The surface this nanobody covers is mostly helical, with hydrophobic side chains in the middle and charged and polar ones around the rim. It belongs to the Sigma-W factor of Limihaloglobus sulfuriphilus, whose sequence here may represent a single domain. All structures and binding outcomes below come from a model, and none has been measured.

Target sequence: MQNHCDMTDKQLARAAANGDRAAFDEIMNRYLRRITMYAAARTNNIHDAEDIAQDTFLRLLQYIDTFDDKYPFHTWLFTIAYRVTISNYSKKRTVSLADVSVSDLISNQDESPDNDWIWGAARKIGNESFTVLWLYYKEEMSTAQIAKVMNRTHVWVRVSLHRSRNKLATILKNAKADNSGQKWCVKKKVSVERI

Starting nanobody: QVQLQQSGGGLVQAGGSLRLSCAASGRTFKQKSMGWFRQAPGKEREFVGGIVLLLGSTTYADSVRGRFTISRDDAKATVYLQMNSLKPEDTAVYYCATTRNVRLDEAPEGDIIWGQGTQVTVSS

The two are predicted to dock like this:
Amino acid sequence: MQNHCDMTDKQLARAAANGDRAAFDEIMNRYLRRITMYAAARTNNIHDAEDIAQDTFLRLLQYIDTFDDKYPFHTWLFTIAYRVTISNYSKKRTVSLADVSVSDLISNQDESPDNDWIWGAARKIGNESFTVLWLYYKEEMSTAQIAKVMNRTHVWVRVSLHRSRNKLATILKNAKADNSGQKWCVKKKVSVERI
Amino acid sequence: QVQLQQSGGGLVQAGGSLRLSCAASGRTFKQKSMGWFRQAPGKEREFVGGIVLLLGSTTYADSVRGRFTISRDDAKATVYLQMNSLKPEDTAVYYCATTRNVRLDEAPEGDIIWGQGTQVTVSS
Repeated sequence: MQNHCDMTDKQLARAAANGDRAAFDEIMNRYLRRITMYAAARTNNIHDAEDIAQDTFLRLLQYIDTFDDKYPFHTWLFTIAYRVTISNYSKKRTVSLADVSVSDLISNQDESPDNDWIWGAARKIGNESFTVLWLYYKEEMSTAQIAKVMNRTHVWVRVSLHRSRNKLATILKNAKADNSGQKWCVKKKVSVERI
Repeated sequence: QVQLQQSGGGLVQAGGSLRLSCAASGRTFKQKSMGWFRQAPGKEREFVGGIVLLLGSTTYADSVRGRFTISRDDAKATVYLQMNSLKPEDTAVYYCATTRNVRLDEAPEGDIIWGQGTQVTVSS
């Protein structure tokens, strides 16, 4: 019997496709929080994020035997999560004014607050820009992998990433003009050189 | 090839309880959900409830929510339906079902593998 925590994602996916519940549980251990955090940050609605995460893993189970080993498992899983998120976002496009901020919920769990307002700013740029920035910086995906997730051309993703970083930099400079902290611009410059 | 063997059922007075069992055998590894449908005389077969085998999440028809509970025993490849607070309108033939679809209630009927059926009769 193999120790599931030492298996690769691809090995776990194959085992889960053959009915190995412990392999599926290990996939959940690795990805449930990451999928939920993406969904919560993207929708700014914790209830939607919980629904998206559940539906994502239901669809993972539905399609697990079609997983293509040519691509990283996390790219394939985020493809499912993205599709579920945009479907739920279209159906639930109204953003409640009374919604609890995802940033506040995350901060209440003693997580680092230094990136919360950046993702709020990214959301204001637009939903596709948010997703490109999140997958590139949080999930550390290549632009080719992001293109696969979003069903876009590689060129589209590269242009979107460039434009999103510029728009985000402008938003952050305007926030500095209001005598807010300035350390974000310095950190963002350093991290944005990845291409 | 997958086969389902049902057990349980019978006659019970209103307010009583019964537990149905459904054991799966054969090449079951591609089945993603299991559960029950029921068919009362003169009526169409209706979904009762289902469980996603690897995830454990359950779904119930509104008519049984809060009264029926589905559980599983992975070691025995068996799914149970605990039926509490039974009513005469629960009288039906209960069919265990499994499918490669994670949503048993949305599976195309041709994709569903059925058990043999068991009678549940609830008397007034």

Numbering is sequential along each chain, with no antibody scheme applied. Initially, the binder's CDR1 contacts target N18, L61, Q62 and D65, its CDR2 lies over G19, R21, F24, L58 and L61, and its CDR3 reaches D55, L61 and Q62. Each mutant is compared with the parent, the best design so far.

What does L to Y at position 54 do? This CDR2 leucine rests against target G19, R21, F24 and L61. The change is predicted to stabilize the complex, and the mutant becomes the parent. Tyrosine keeps those contacts and adds hydrogen bonds to the backbone of target A16 and G19, while binder L53 gains a backbone hydrogen bond to target R21. The ring probably suits the hydrophobic patch, and the hydroxyl its polar edge.

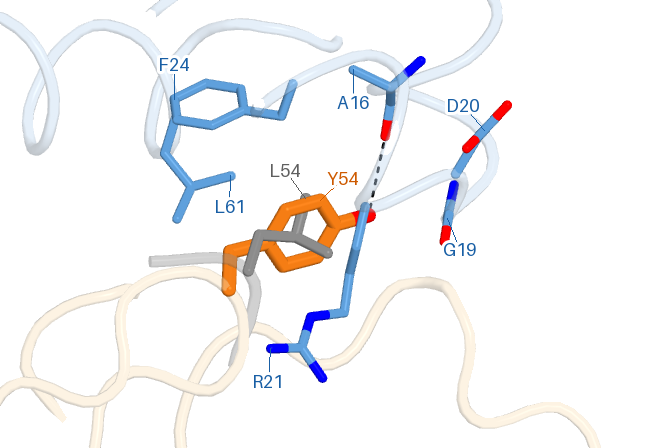
L to Y at position 54 near target A16, G19, R21, F24 and L61, with the old side chain gray, the new one orange and target residues blue. In every panel, a dashed line is a polar contact in that particular model; the discussion ignores those that don't recur across predictions.

How does Y to K at position 54 fare? The tyrosine has both the packing and the hydrogen bonds just described. This mutant is far inferior by the score, and the model cannot place it reliably. A flexible, charged chain is presumably a poor partner for target F24 and L61.

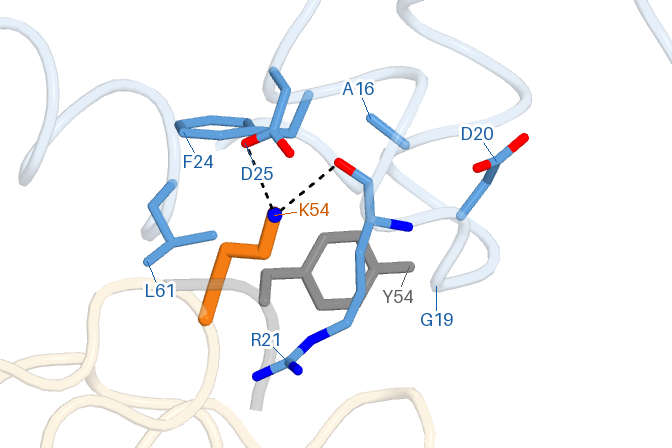
Y to K at position 54, with target G19, R21, F24 and L61.

What follows from L to T at position 55? In the parent, this CDR2 leucine sits against target F24 and L58. The change is predicted to destabilize the complex. Threonine makes no consistent contact, and binder V52 also loses target L58. The side chain seems too short and polar for this hydrophobic surface.

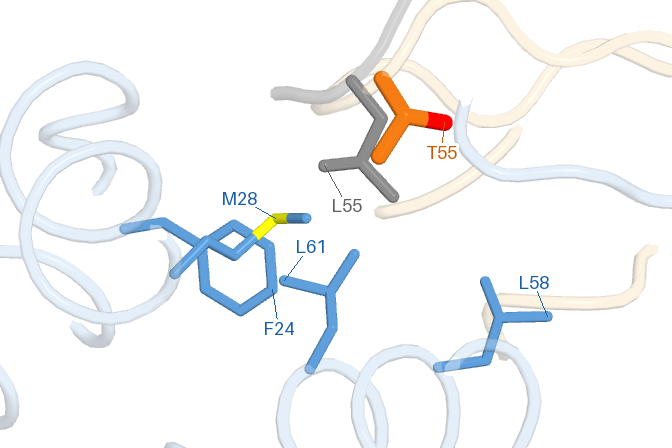
L to T at position 55, with target F24, M28, L58 and L61.

What is the effect of Y to F at position 54? The tyrosine hydrogen-bonds to target A16 and G19 while leaning on R21, F24 and L61. By the score, the mutant is inferior. Phenylalanine preserves the packing and adds target D20, but the hydrogen bonds vanish, as does a salt bridge from binder R103 to target D55. Since the two rings differ only by a hydroxyl, that group appears to matter.

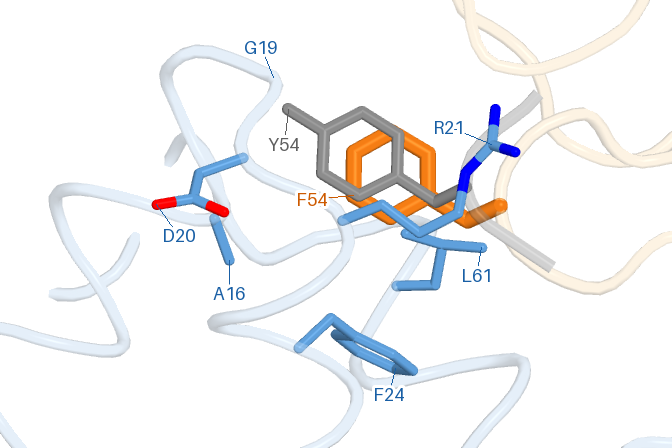
Y to F at position 54, with target A16, G19, D20, R21 and F24.

How does L to I at position 55 compare? The leucine's partners are still target F24 and L58. Predicted stability is about the same, so the parent stays. Isoleucine holds both contacts and adds target L61. With equal size and similar hydrophobicity, it probably buries much the same area.

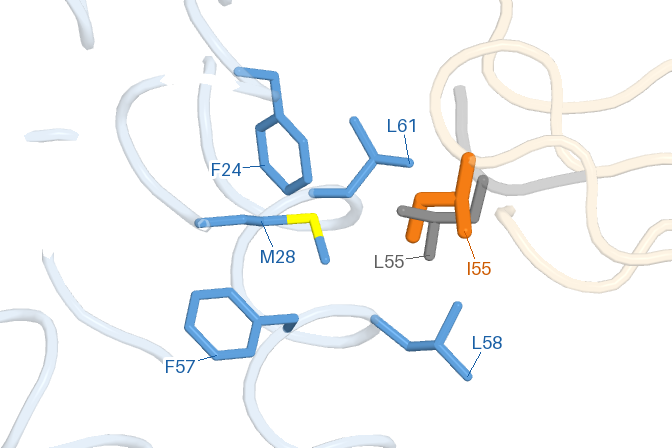
L to I at position 55, with target F24, L58 and L61.

What comes of N to Q at position 101? This CDR3 asparagine only grazes target Q62. The mutant is level with the parent by the score and is not kept. Glutamine grazes Q62 too, suggesting that neither amide contributes much. Binder V52 and L55 lose target L58, and binder R103 loses target D55, without an evident cost.

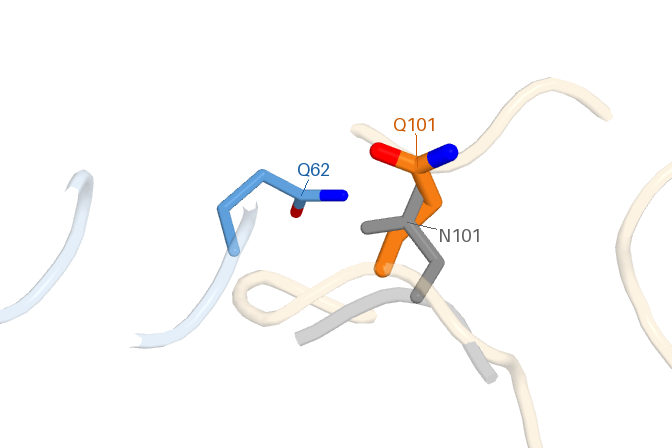
N to Q at position 101, with target Q62.

What happens with L to D at position 53? This CDR2 residue hydrogen-bonds through its backbone to target R21. The change is predicted to destabilize the complex severely, and no dependable binding pose emerges. Aspartate might have been expected to pair with the arginine, and the contacts do not explain the loss. Possibly the leucine helps shape its own loop.

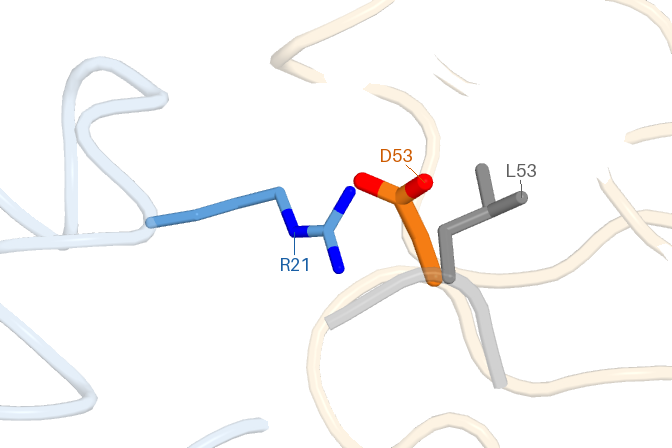
L to D at position 53, overlaid on the parent's pose beside target R21.

Where does L to F at position 55 lead? The leucine touches target F24 and L58. The mutant is superior by the score and takes over as parent. Phenylalanine reaches target M28, F57, L58, L61 and L97, so the larger ring probably fills a hydrophobic hollow more completely. Its neighbours adjust: binder Y54 trades its hydrogen bonds to target A16 and G19 for one to D25, and binder L53 gives up its bond to target R21.

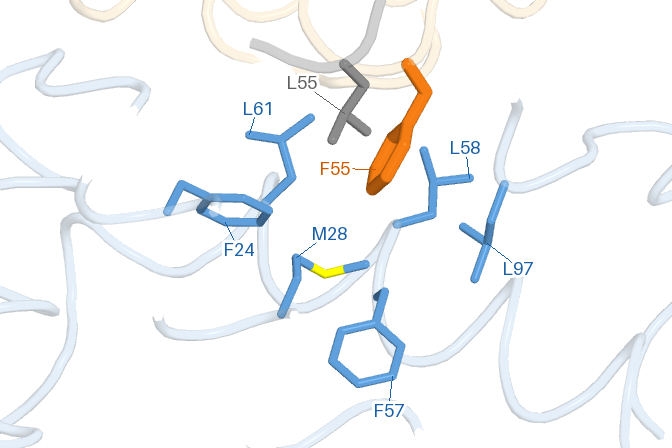
L to F at position 55, with target M28, F57, L58, L61 and L97.

How does the new parent respond to Y to R at position 54? The tyrosine now lies against target R21, F24, D25 and L61, with a hydrogen bond to D25 and a backbone one to R21. A large destabilization is predicted, and the pose becomes uncertain. Arginine could in principle pair with D25, but it would also bring positive charge close to R21 and the hydrophobic patch.

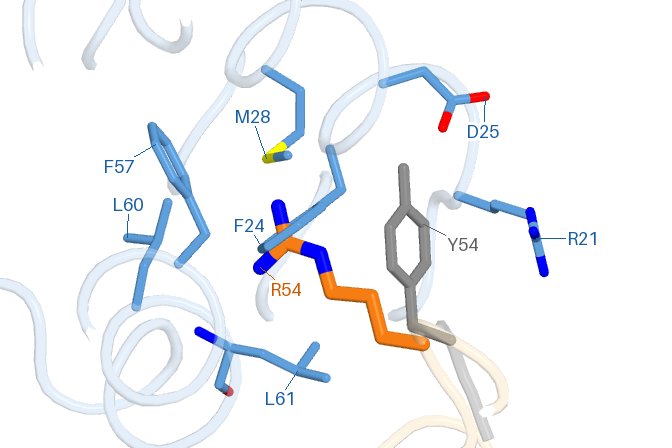
Y to R at position 54, overlaid on the parent's pose among target R21, F24, D25 and L61.

What does Y to K at position 54 do with F55 beside it? The tyrosine being replaced again contacts target R21, F24, D25 and L61. The score marks this mutant as far inferior, with no trustworthy pose. Lysine has now fared badly in two parents, so a nearby acid apparently cannot compensate for the lost hydrophobic packing.

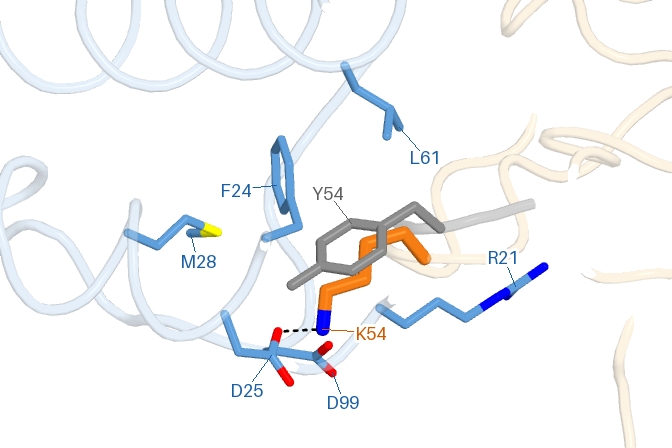
Y to K at position 54, with target R21, F24, D25, M28 and L61.

What results from K to T at position 30? This CDR1 lysine brushes target A17 and D65. The change is predicted to stabilize the complex and is carried forward. Threonine itself makes only glancing contact with target A17, N18, G19 and D65, but binder F29 gains packing against target A16 and L61. The benefit may be indirect, with a shorter neighbour letting the phenylalanine settle onto the surface.

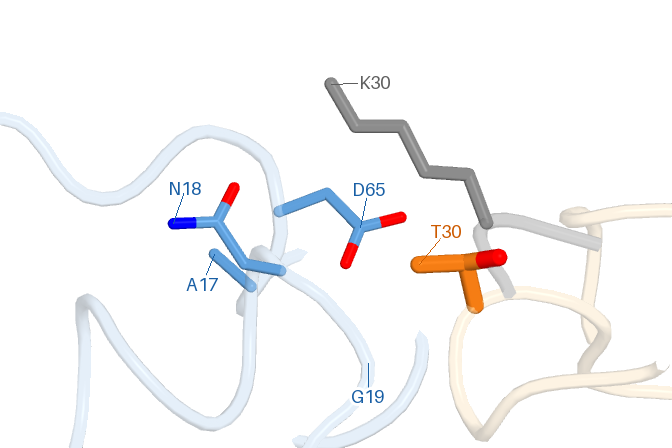
K to T at position 30, with target A17, N18, G19 and D65.

How much difference does R to S at position 103 make? In the current parent, this CDR3 arginine only skims target L58 and Q62. Predicted stability is essentially unchanged, and the parent is retained. Serine has no lasting contact, and binder F29 slips off target A16. The arginine's earlier salt bridge to target D55 is already absent, so there is probably little to lose.

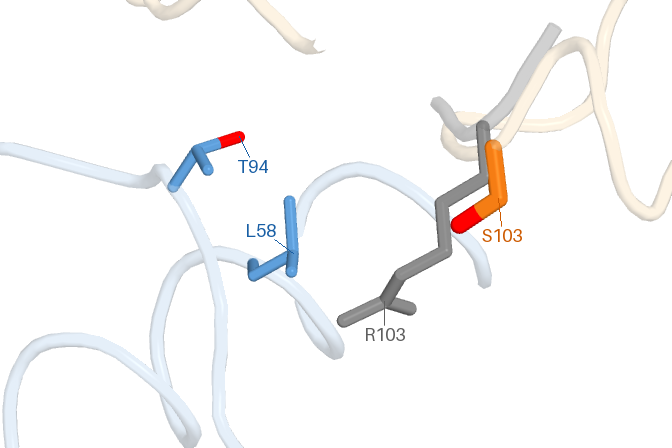
R to S at position 103, with target L58 and T94.

What about Y to N at position 54? The tyrosine here covers target R21, F24, M28 and L61 and hydrogen-bonds to D25. The mutant is far inferior by the score, and its placement is unresolved. Asparagine can form hydrogen bonds, but it probably lacks the reach and hydrophobic area to span this site.

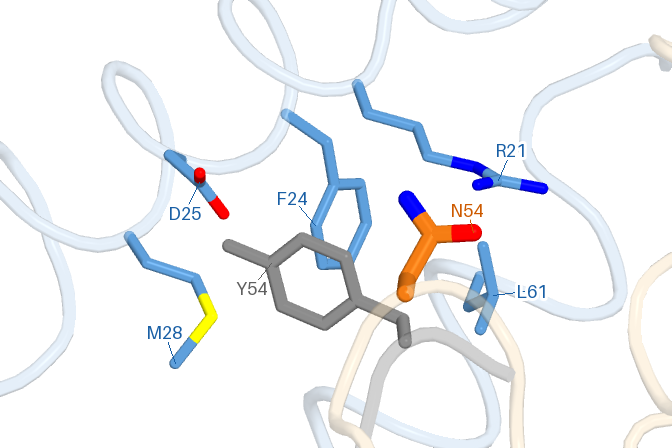
Y to N at position 54, with target R21, F24, D25, M28 and L61.

What is the outcome of R to W at position 100? This CDR3 arginine forms a salt bridge with target D65. The change is predicted to destabilize the complex greatly. Tryptophan merely brushes target Q62, and binder F29 leaves target A16, R21 and F24 for N18. A new hydrogen bond from binder S57 to the backbone of target S96 does not make up the difference. The charge pair may help hold the whole binder in position.

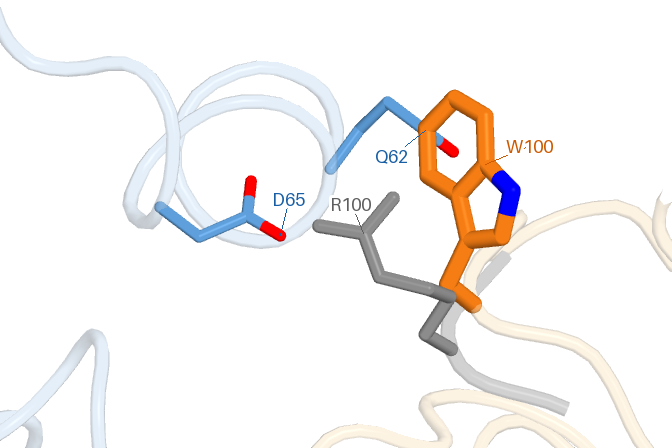
R to W at position 100, with target Q62 and D65.

How does R to Y at position 100 turn out? The arginine's partner is again target D65. By the score, this mutant is far inferior. Tyrosine hardly reaches target Q62, and binder F29 loses the same three contacts. Binder Y54 gains a backbone hydrogen bond to target R21, but framework R72 now sits near that same positive residue. Two aromatic replacements with similar results suggest that the salt bridge matters, although added bulk could also be responsible.

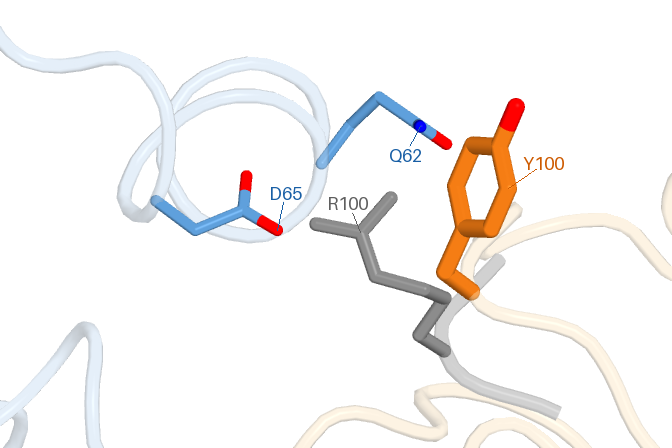
R to Y at position 100, with target Q62 and D65.

What does Y to F at position 54 do in this parent? The tyrosine packs against target R21, F24, M28 and L61 and hydrogen-bonds to D25. The predicted destabilization is large, and the model finds no convincing pose. Removing the hydroxyl costs more than it did earlier, perhaps because the bond to D25 now fixes the loop's orientation.

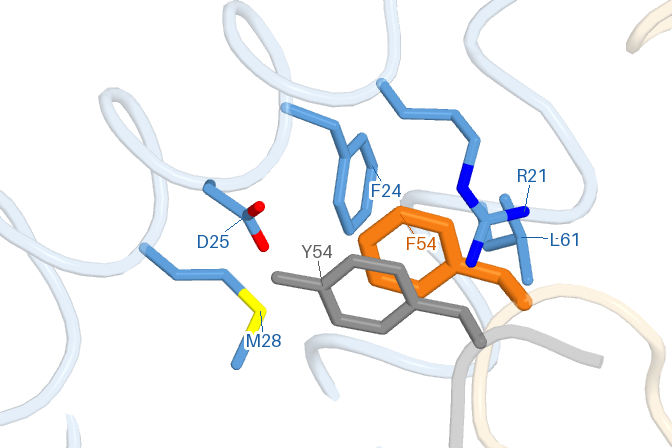
Y to F at position 54, with target R21, F24, D25, M28 and L61.

The best design overall carries K to T at position 30, L to Y at position 54 and L to F at position 55. It is far superior to the start by the score, and its interface is modelled with confidence.

Final nanobody: QVQLQQSGGGLVQAGGSLRLSCAASGRTFTQKSMGWFRQAPGKEREFVGGIVLYFGSTTYADSVRGRFTISRDDAKATVYLQMNSLKPEDTAVYYCATTRNVRLDEAPEGDIIWGQGTQVTVSS

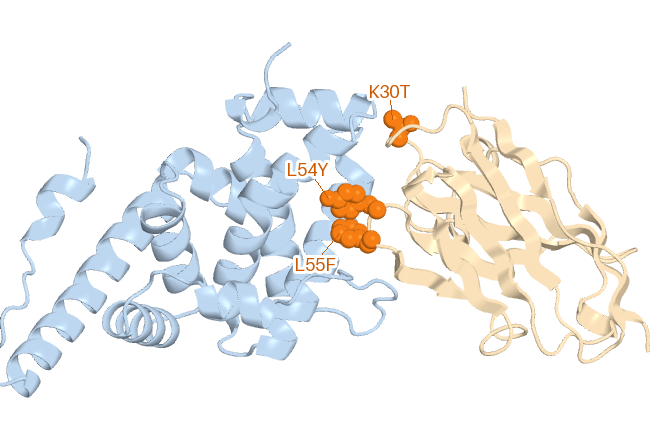
The whole final complex, with the target pale blue, the binder pale orange and the side chains that differ from the start as orange spheres.

Against this target, the predictions favor aromatic coverage of the hydrophobic patch, with polar partners at its edges. Binder position 54 is best served by tyrosine, whose ring covers target F24, M28 and L61 while its hydroxyl can reach D25. Position 55 favors a large hydrophobe, with phenylalanine the best tested against target M28, F57, L58 and L61. Binder F29 packs between target A16, R21, F24 and L61, apparently helped by the smaller threonine at position 30.

At the rim, the predictions favor keeping binder R100 paired with target D65. Binder K32 shares that acid, and binder V52 and V102 add packing on target L58, though these three are untested. Positions 101 and 103 tolerate the changes tried. The modelled outcomes argue against lysine, arginine, asparagine or phenylalanine at 54, threonine at 55, aspartate at 53, and aromatic replacements at 100.